# Shaping a nanobody against the LytTR domain of NatR

Our target is the HTH LytTR-type domain of NatR, a transcriptional regulatory protein from Bacillus subtilis.

Here is its sequence: ILIKQKSEMHVLQKKDIIFAERTGRSTTIVTTAEEVQTYQTLNDIKGDLPEKDFLRSHRSFIINIHYIKHFSAYTKHSFTVSFEGTSKKAMITKQQLDYFQNYYF

And here is our starting nanobody: EVQLVESGGRLVRTGGSLRLSCAASGYSFFSFPMGWFRQAPGKEREVVAAIRYDGGITWYADSVKGRFTISRDNAKNTVYLQMNSLKPEDTAVYYCARVLGVTPDGVRPVRDFYWGQGTQVTVSS

Backbone model:
């Protein structure tokens, strides 16, 4: 996958991507080796990722289901997501967690 | 960290029974389907049984259907495999692991991030 930055392009292996987070005008892609920032939106990035491996878990997150370690209750409608390979966390809505458990096979 | 510990494997005679256990830690066990896999010498690892997170759906490979029963206890973070009518061709190292999905017709595996050491089952003539 090509990730656009200001004056550069960055090539990332899809299998190494753990999750992506949108914060303000920036998207951070967290991998097993590095973190890469881009102005591309989560919609742009998700279009280039295999649907079978990546879930839009939350309006601000895309997660790689192969790296999920733990879901922890946060509110009654959301959970934090922890991963193998990073100490950083993402979020999943209750609706997306239910989808993952019942349909994402 | 994520740990999967298989146990219960041993030497048994043809026609015998064993119960394998798999203790899981370091992840949300109750949120994921689980499977039992086996690998015989010189062969690829294969899924033999799988069970949905709530126990509501199970799947079995044809080679073990009717002889093996998968179950889970989410309060103990444990998956079991009851193996009856054992045959020499069941000889293998048995592993438990997460899977992505289970239907009556199939199992969707995950990439191999979380494997334990396995437990050896040997079925003698």
């Amino acid at each position: 996958i090509l990730i656009k930055q200001k004056s550069e392009m960055h090539v990332l292996q899809k299998k190494d991507i753990i999750f992506a987070e949108r914060t303000g005008r920036s998207t951070t892609i967290v991998t097993t080796a590095e973190e890469v920032q881009t102005y591309q939106t989560l919609n742009d990035i998700k279009g280039d990722l295999p649907e079978k491996d990546f879930l839009r878990s939350h309006r601000s997150f895309i997660i790689n289901i192969h790296y999920i370690k733990h879901f922890s209750a946060y509110t009654k409608h959301s959970f934090t997501v922890s991963f193998e390979g990073t100490s950083k966390k993402a979020m999943i809505t209750k609706q997306q967690l239910d989808y993952f458990q019942n349909y994402y096979f | 960290e994520v740990q999967l510990v298989e146990s219960g494997g041993r030497l048994v005679r043809t026609g015998g029974s064993l119960r394998l256990s798999c203790a899981a830690s370091g992840y949300s066990f109750f949120s994921f389907p689980m499977g039992w896999f086996r690998q015989a010498p010189g062969k690829e690892r294969e899924v033999v049984a799988a069970i949905r997170y709530d126990g509501g759906i199970t799947w079995y490979a044809d080679s073990v259907k009717g002889r093996f029963t998968i179950s889970r206890d989410n309060a103990k973070n444990t998956v079991y495999l009851q193996m009856n009518s054992l045959k020499p061709e069941d000889t293998a190292v048995y592993y438990c692991a997460r899977v992505l999905g289970v239907t009556p017709d199939g199992v969707r595996p995950v990439r191999d991030f979380y494997w334990g050491q396995g437990t050896q089952v040997t079925v003698s003539s």

The site spans helices, strands and loops. The target offers hydrophobic side chains at Ile65, Ile68, Phe71, Phe100 and Phe105, strand backbone from Lys69 to Phe71, and charges including Lys52, Asp53 and Glu84.

We number each chain sequentially, without an antibody numbering scheme. Each design is made from the best so far, which we call the template. Every structure and binding effect we discuss is computed, and none has been tested in the laboratory.

## 1. Arg111 to Ser, Phe113 to Tyr

We begin in the binder's CDR3 with Arg111 to Ser and Phe113 to Tyr, and the design is predicted to bind slightly worse. In the template, Arg111 rests against target His66 and Phe113 against target Tyr67. Shortening one and adding a hydroxyl to the other may disturb that fit, but the new pose is too uncertain to tell. We keep the starting design.

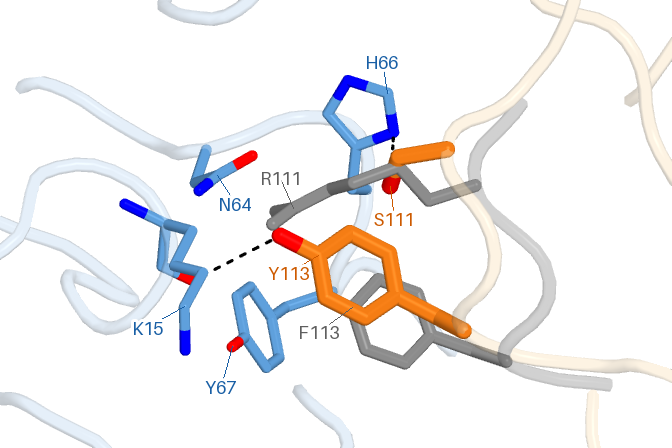
Phe113 to Tyr and Arg111 to Ser, with old side chains gray, new ones orange, and target Lys15, Asn64, His66 and Tyr67 blue. Only one of the repeated predictions is pictured each time, with dashes for its possible hydrogen bonds; the description keeps to bonds found in a majority of the models.

## 2. Ser31 to Leu, Arg111 to Gln

With Ser31 to Leu in CDR1 and Arg111 to Gln, the nanobody is predicted to bind about as well as before. Ser31 originally touches target Phe71. Leucine could suit that ring while glutamine gives up some contact with target His66, but we have no reliable pose to check this. The template stays.

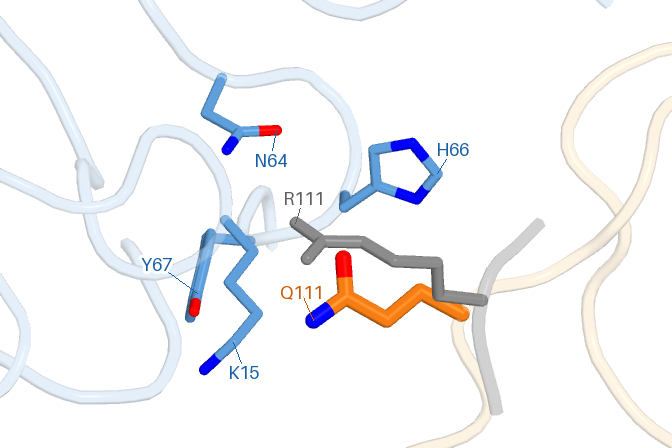
Arg111 to Gln, with target Lys15, Asn64, His66 and Tyr67.

## 3. Phe32 to Ile, Arg108 to Asn

Next come Phe32 to Ile in CDR1 and Arg108 to Asn in CDR3. This design is predicted to bind worse. Phe32 nestles among target Ile68, Phe71 and Phe100, while Arg108 lies against target Lys52 and Phe105 and hydrogen-bonds to the Lys52 backbone. Neither replacement can be placed confidently, though both may be too short for those jobs. We keep neither.

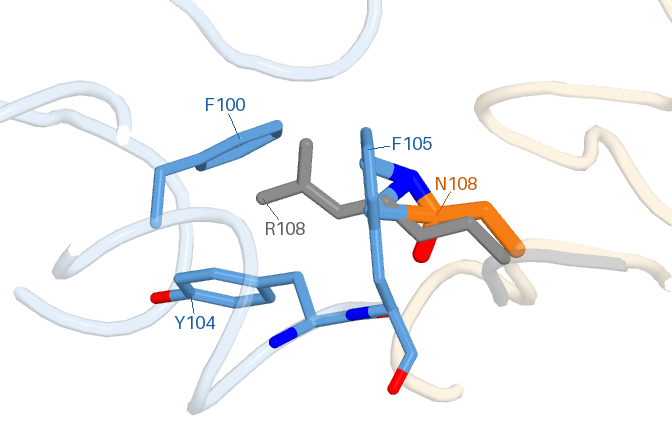
Arg108 to Asn, with the old binder laid onto the new pose, and target Phe100, Tyr104 and Phe105.

## 4. Ser31 to Ala, Arg111 to Gly

Ser31 to Ala and Arg111 to Gly give a design that is predicted to bind better. Ala31 keeps the contact with target Phe71, and its backbone gains a hydrogen bond to target Gln101. A methyl group plausibly suits the ring better than a hydroxyl does. Meanwhile, Gly111 only grazes target His66, and binder Ser28 loses its backbone hydrogen bond to target His70. We cannot separate the edits, and both enter the new template.

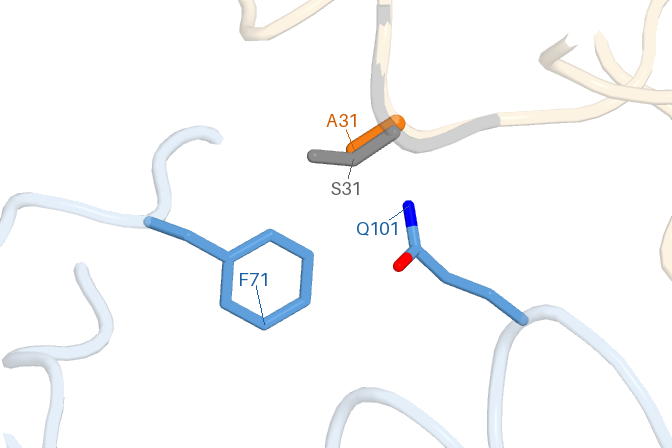
Ser31 to Ala, with target Phe71 and Gln101.

## 5. Ser28 to Ala, Gly111 to Ser

Now take Ser28 to Ala in CDR1 with Gly111 to Ser: the nanobody is predicted to bind far worse. Ser28 pairs backbone to backbone with target Lys69, and its hydroxyl bonds to target His70 and the Phe71 backbone. Alanine lacks that hydroxyl, which suggests an explanation. But the pose is uncertain, and replacing flexible Gly111 could also matter. The template stands.

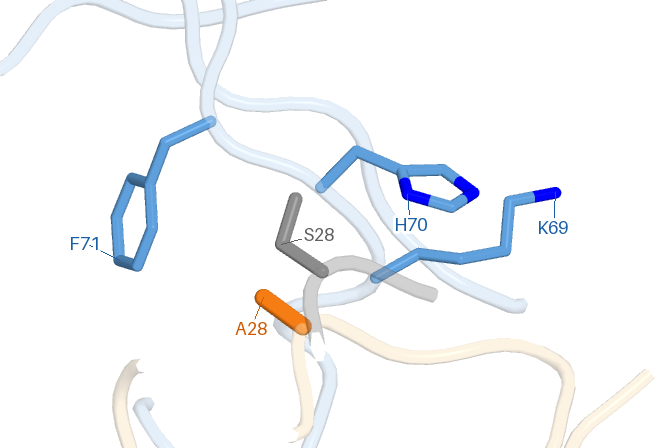
Ser28 to Ala, with target Lys69, His70 and Phe71.

## 6. Tyr27 to Asn, Tyr114 to Asn

Here we make Tyr27 to Asn in CDR1 and Tyr114 to Asn in CDR3, and the result is predicted to bind far worse. Tyr27 leans on target Lys69, and Tyr114 both touches and hydrogen-bonds to target Glu84. No dependable pose emerges, but asparagine probably lacks the reach and surface of these rings. Both tyrosines stay.

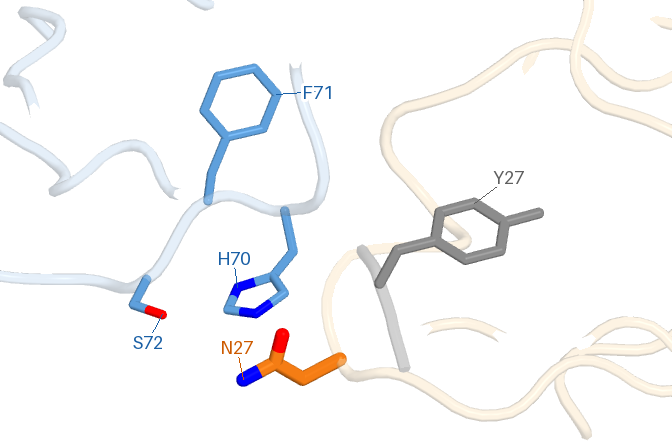
Tyr27 to Asn, with the old binder laid onto the new pose, and target His70, Phe71 and Ser72.

## 7. Ala31 to Asp, Gly111 to Ser

The design carrying Ala31 to Asp and Gly111 to Ser is predicted to bind far worse. Ala31 sits against target Phe71, where a charged group would probably pay to shed its water. That remains an inference, since the pose is unresolved and this design shares Gly111 to Ser with design 5. We drop both edits.

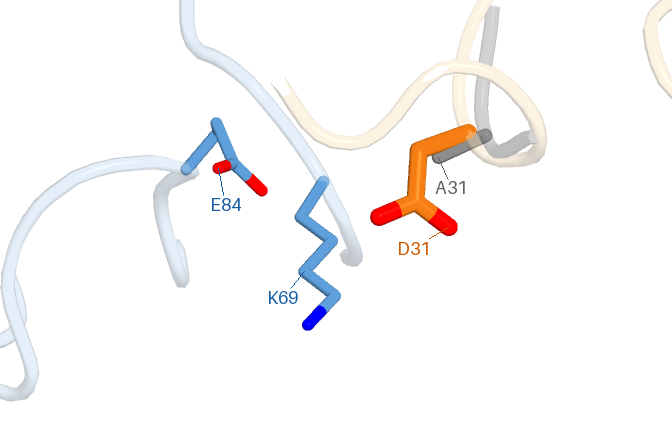
Ala31 to Asp, with the old binder laid onto the new pose, and target Lys69 and Glu84.

## 8. Val110 to Ala, Gly111 to Arg

After Val110 to Ala and Gly111 to Arg in CDR3, the nanobody is predicted to bind better. Where glycine hardly reaches the target, the restored arginine lies against Lys15 and His66 and hydrogen-bonds to Tyr67 and the Lys15 backbone. Binder position 110 has no steady contact before or after, so any contribution there may come through loop shape. Although binder Ser28 loses its remaining bond to target His70, this becomes our template.

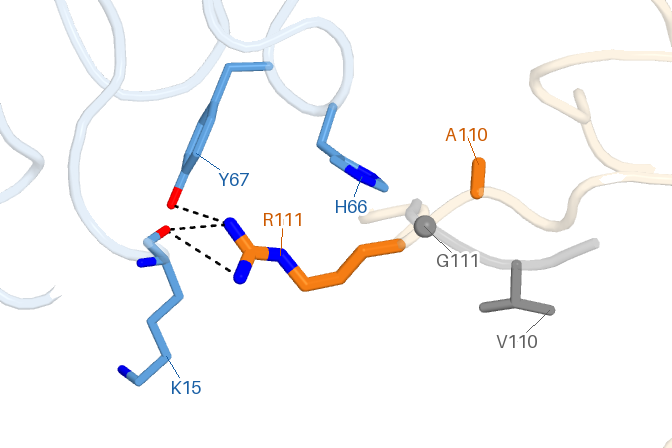
Gly111 to Arg and Val110 to Ala, with target Lys15, His66 and Tyr67.

## 9. Phe32 to Leu, Arg108 to Leu

We turn to Phe32 to Leu and Arg108 to Leu, a design predicted to bind far worse. In this template, Arg108 also forms a salt bridge with target Asp53, which leucine cannot make. At binder position 32, leucine remains hydrophobic but offers no ring to target Phe71 and Phe100. Either loss could matter, and the new contacts are uncertain. We retain the template.

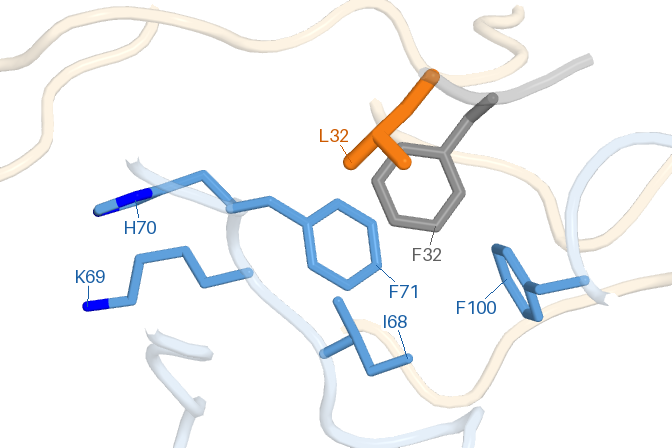
Phe32 to Leu, with target Ile68, Lys69, His70, Phe71 and Phe100.

## 10. Ser28 to Ala, Arg108 to Leu

Combine Ser28 to Ala with Arg108 to Leu, and the binder is predicted to bind far worse. We get no trustworthy pose, but the edits remove the groups that bond to target Asp53 and to the backbones of Phe71 and Lys52. Losing these polar anchors is a plausible cause. Neither edit goes forward.

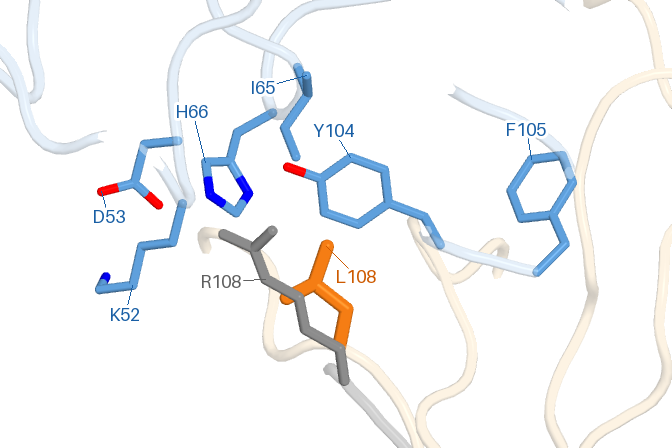
Arg108 to Leu, with target Lys52, Asp53, Ile65, His66, Tyr104 and Phe105.

## 11. Arg111 to Ser, Phe113 to Leu

Arg111 to Ser and Phe113 to Leu leave predicted binding about the same. Ser111 merely brushes target His66, while Leu113 keeps target Tyr67 and trades Glu84 for His66. Elsewhere, binder Ser28 and Arg98 gain hydrogen bonds to target His70 and the His66 backbone respectively, and binder Leu100 loses contact with target Ile65. Gains and losses may cancel. The template is unchanged.

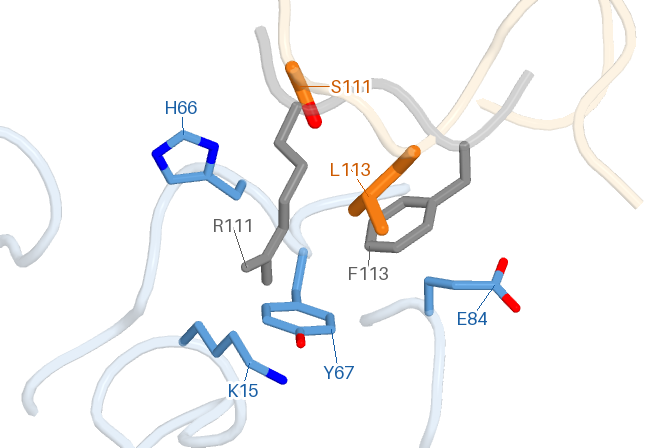
Phe113 to Leu and Arg111 to Ser, with target Lys15, His66, Tyr67 and Glu84.

## 12. Phe30 to Ser, Phe113 to His

With Phe30 to Ser in CDR1 and Phe113 to His, the design is predicted to bind better. Position 30 only skims target Gln101 either way. Phe113 touches target Tyr67 and Glu84, whereas His113 has no steady partner. So the contacts do not explain this gain. We carry both edits into the template.

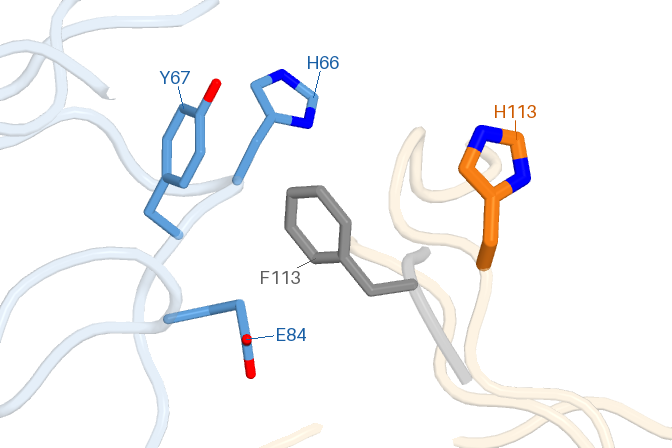
Phe113 to His, with target His66, Tyr67 and Glu84.

## 13. Ser28 to Ala, Arg108 to Glu

This time Ser28 to Ala comes with Arg108 to Glu, and the nanobody is predicted to bind far worse. Alanine again removes the hydroxyl that bonds to the target's Phe71 backbone. Glutamate could turn the attraction to target Asp53 into repulsion, despite nearby Lys52, though its placement is uncertain. We stay with the template.

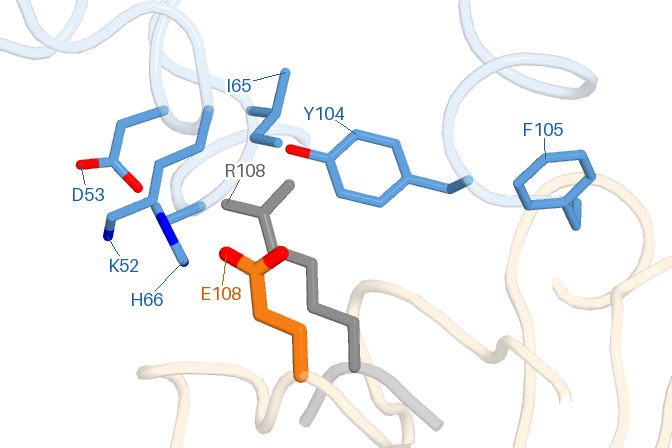
Arg108 to Glu, with target Lys52, Asp53, Ile65, His66, Tyr104 and Phe105.

## 14. Leu100 to Tyr, Gly106 to Tyr

In CDR3, Leu100 to Tyr and Gly106 to Tyr produce a design predicted to bind far worse. Binder Tyr100 keeps leucine's contacts with target Ile65 and His66 and adds target Phe100. Gly106 scarcely meets target Phe105, whereas Tyr106 touches and hydrogen-bonds to target Tyr104.

But notice the cost, despite further gains elsewhere. Binder Ala31 loses its bond to target Gln101, and binder Tyr53 and Thr103 lose their packing against target Asn102 and Phe105 respectively. The added bulk may shift the whole fit. We set both edits aside.

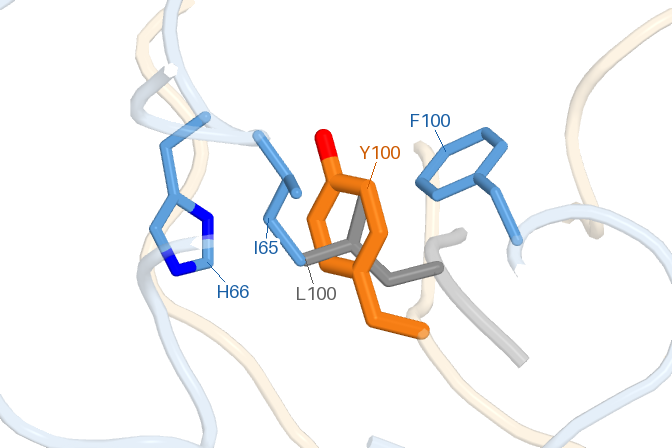
Leu100 to Tyr, with target Ile65, His66 and Phe100.

## 15. Ser28 to Gln, Val107 to Phe

Given Ser28 to Gln and the CDR3 edit Val107 to Phe, the nanobody is predicted to bind slightly worse. Gln28 preserves both bonds to the target strand and adds contact with His70. Phe107, like valine, only grazes target Phe105. The small cost may lie elsewhere: binder Gly26 and Arg108 lose hydrogen bonds to target His70 and Lys52 respectively, and binder Tyr27 leaves target Lys69. The template holds.

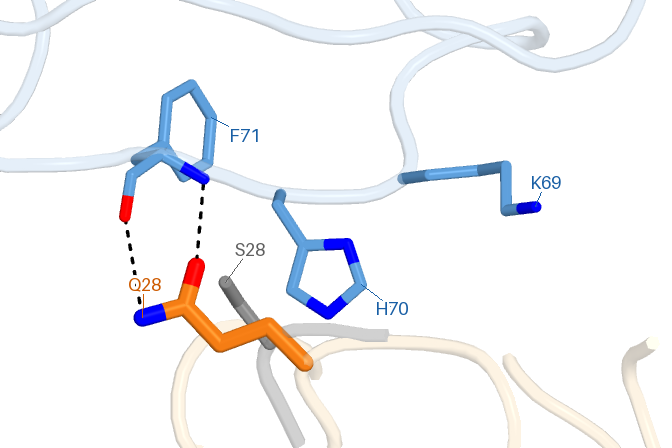
Ser28 to Gln, with target Lys69, His70 and Phe71.

## What this target wants

Our best is design 12, which is predicted to bind far better than the start, with moderate confidence in its modeled interface. It carries Phe30 to Ser, Ser31 to Ala, Val110 to Ala and Phe113 to His.

Here is its sequence: EVQLVESGGRLVRTGGSLRLSCAASGYSFSAFPMGWFRQAPGKEREVVAAIRYDGGITWYADSVKGRFTISRDNAKNTVYLQMNSLKPEDTAVYYCARVLGVTPDGVRPARDHYWGQGTQVTVSS

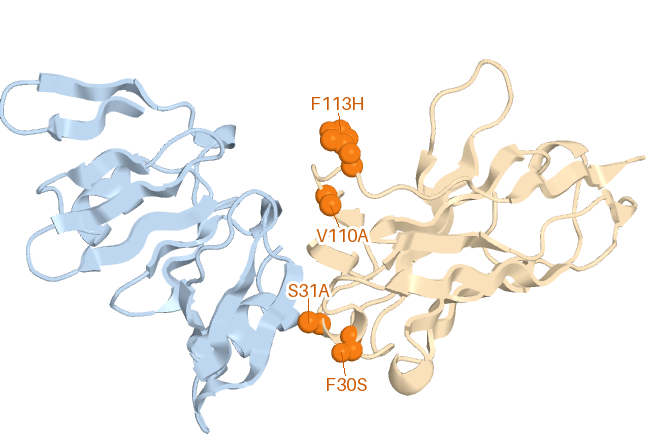
The final complex, with the target pale blue, the binder pale orange, and side chains that differ from the start as orange spheres.

Because the edits come in pairs, our lessons about single positions are inferences. In the binder's CDR1, the predictions favor Tyr27 against target Lys69, a small hydrogen-bonding side chain at 28 for the target strand, alanine at 31 beside target Phe71, and an aromatic ring at 32 in the hydrophobic patch.

In CDR3, they favor leucine at 100 against target Ile65 and His66, a long, positive Arg108 reaching target Asp53, and Tyr114 at target Glu84. Arginine suits binder position 111, although serine is tolerated alongside Leu113. Binder Tyr53, Arg98 and Thr103 also support the interface, but no edit tests them.

Finally, the predictions argue against stripping the polar groups from binder positions 28 and 108, removing the rings at 27, 32 and 114, putting a negative charge at 31, or enlarging 100 and 106 together.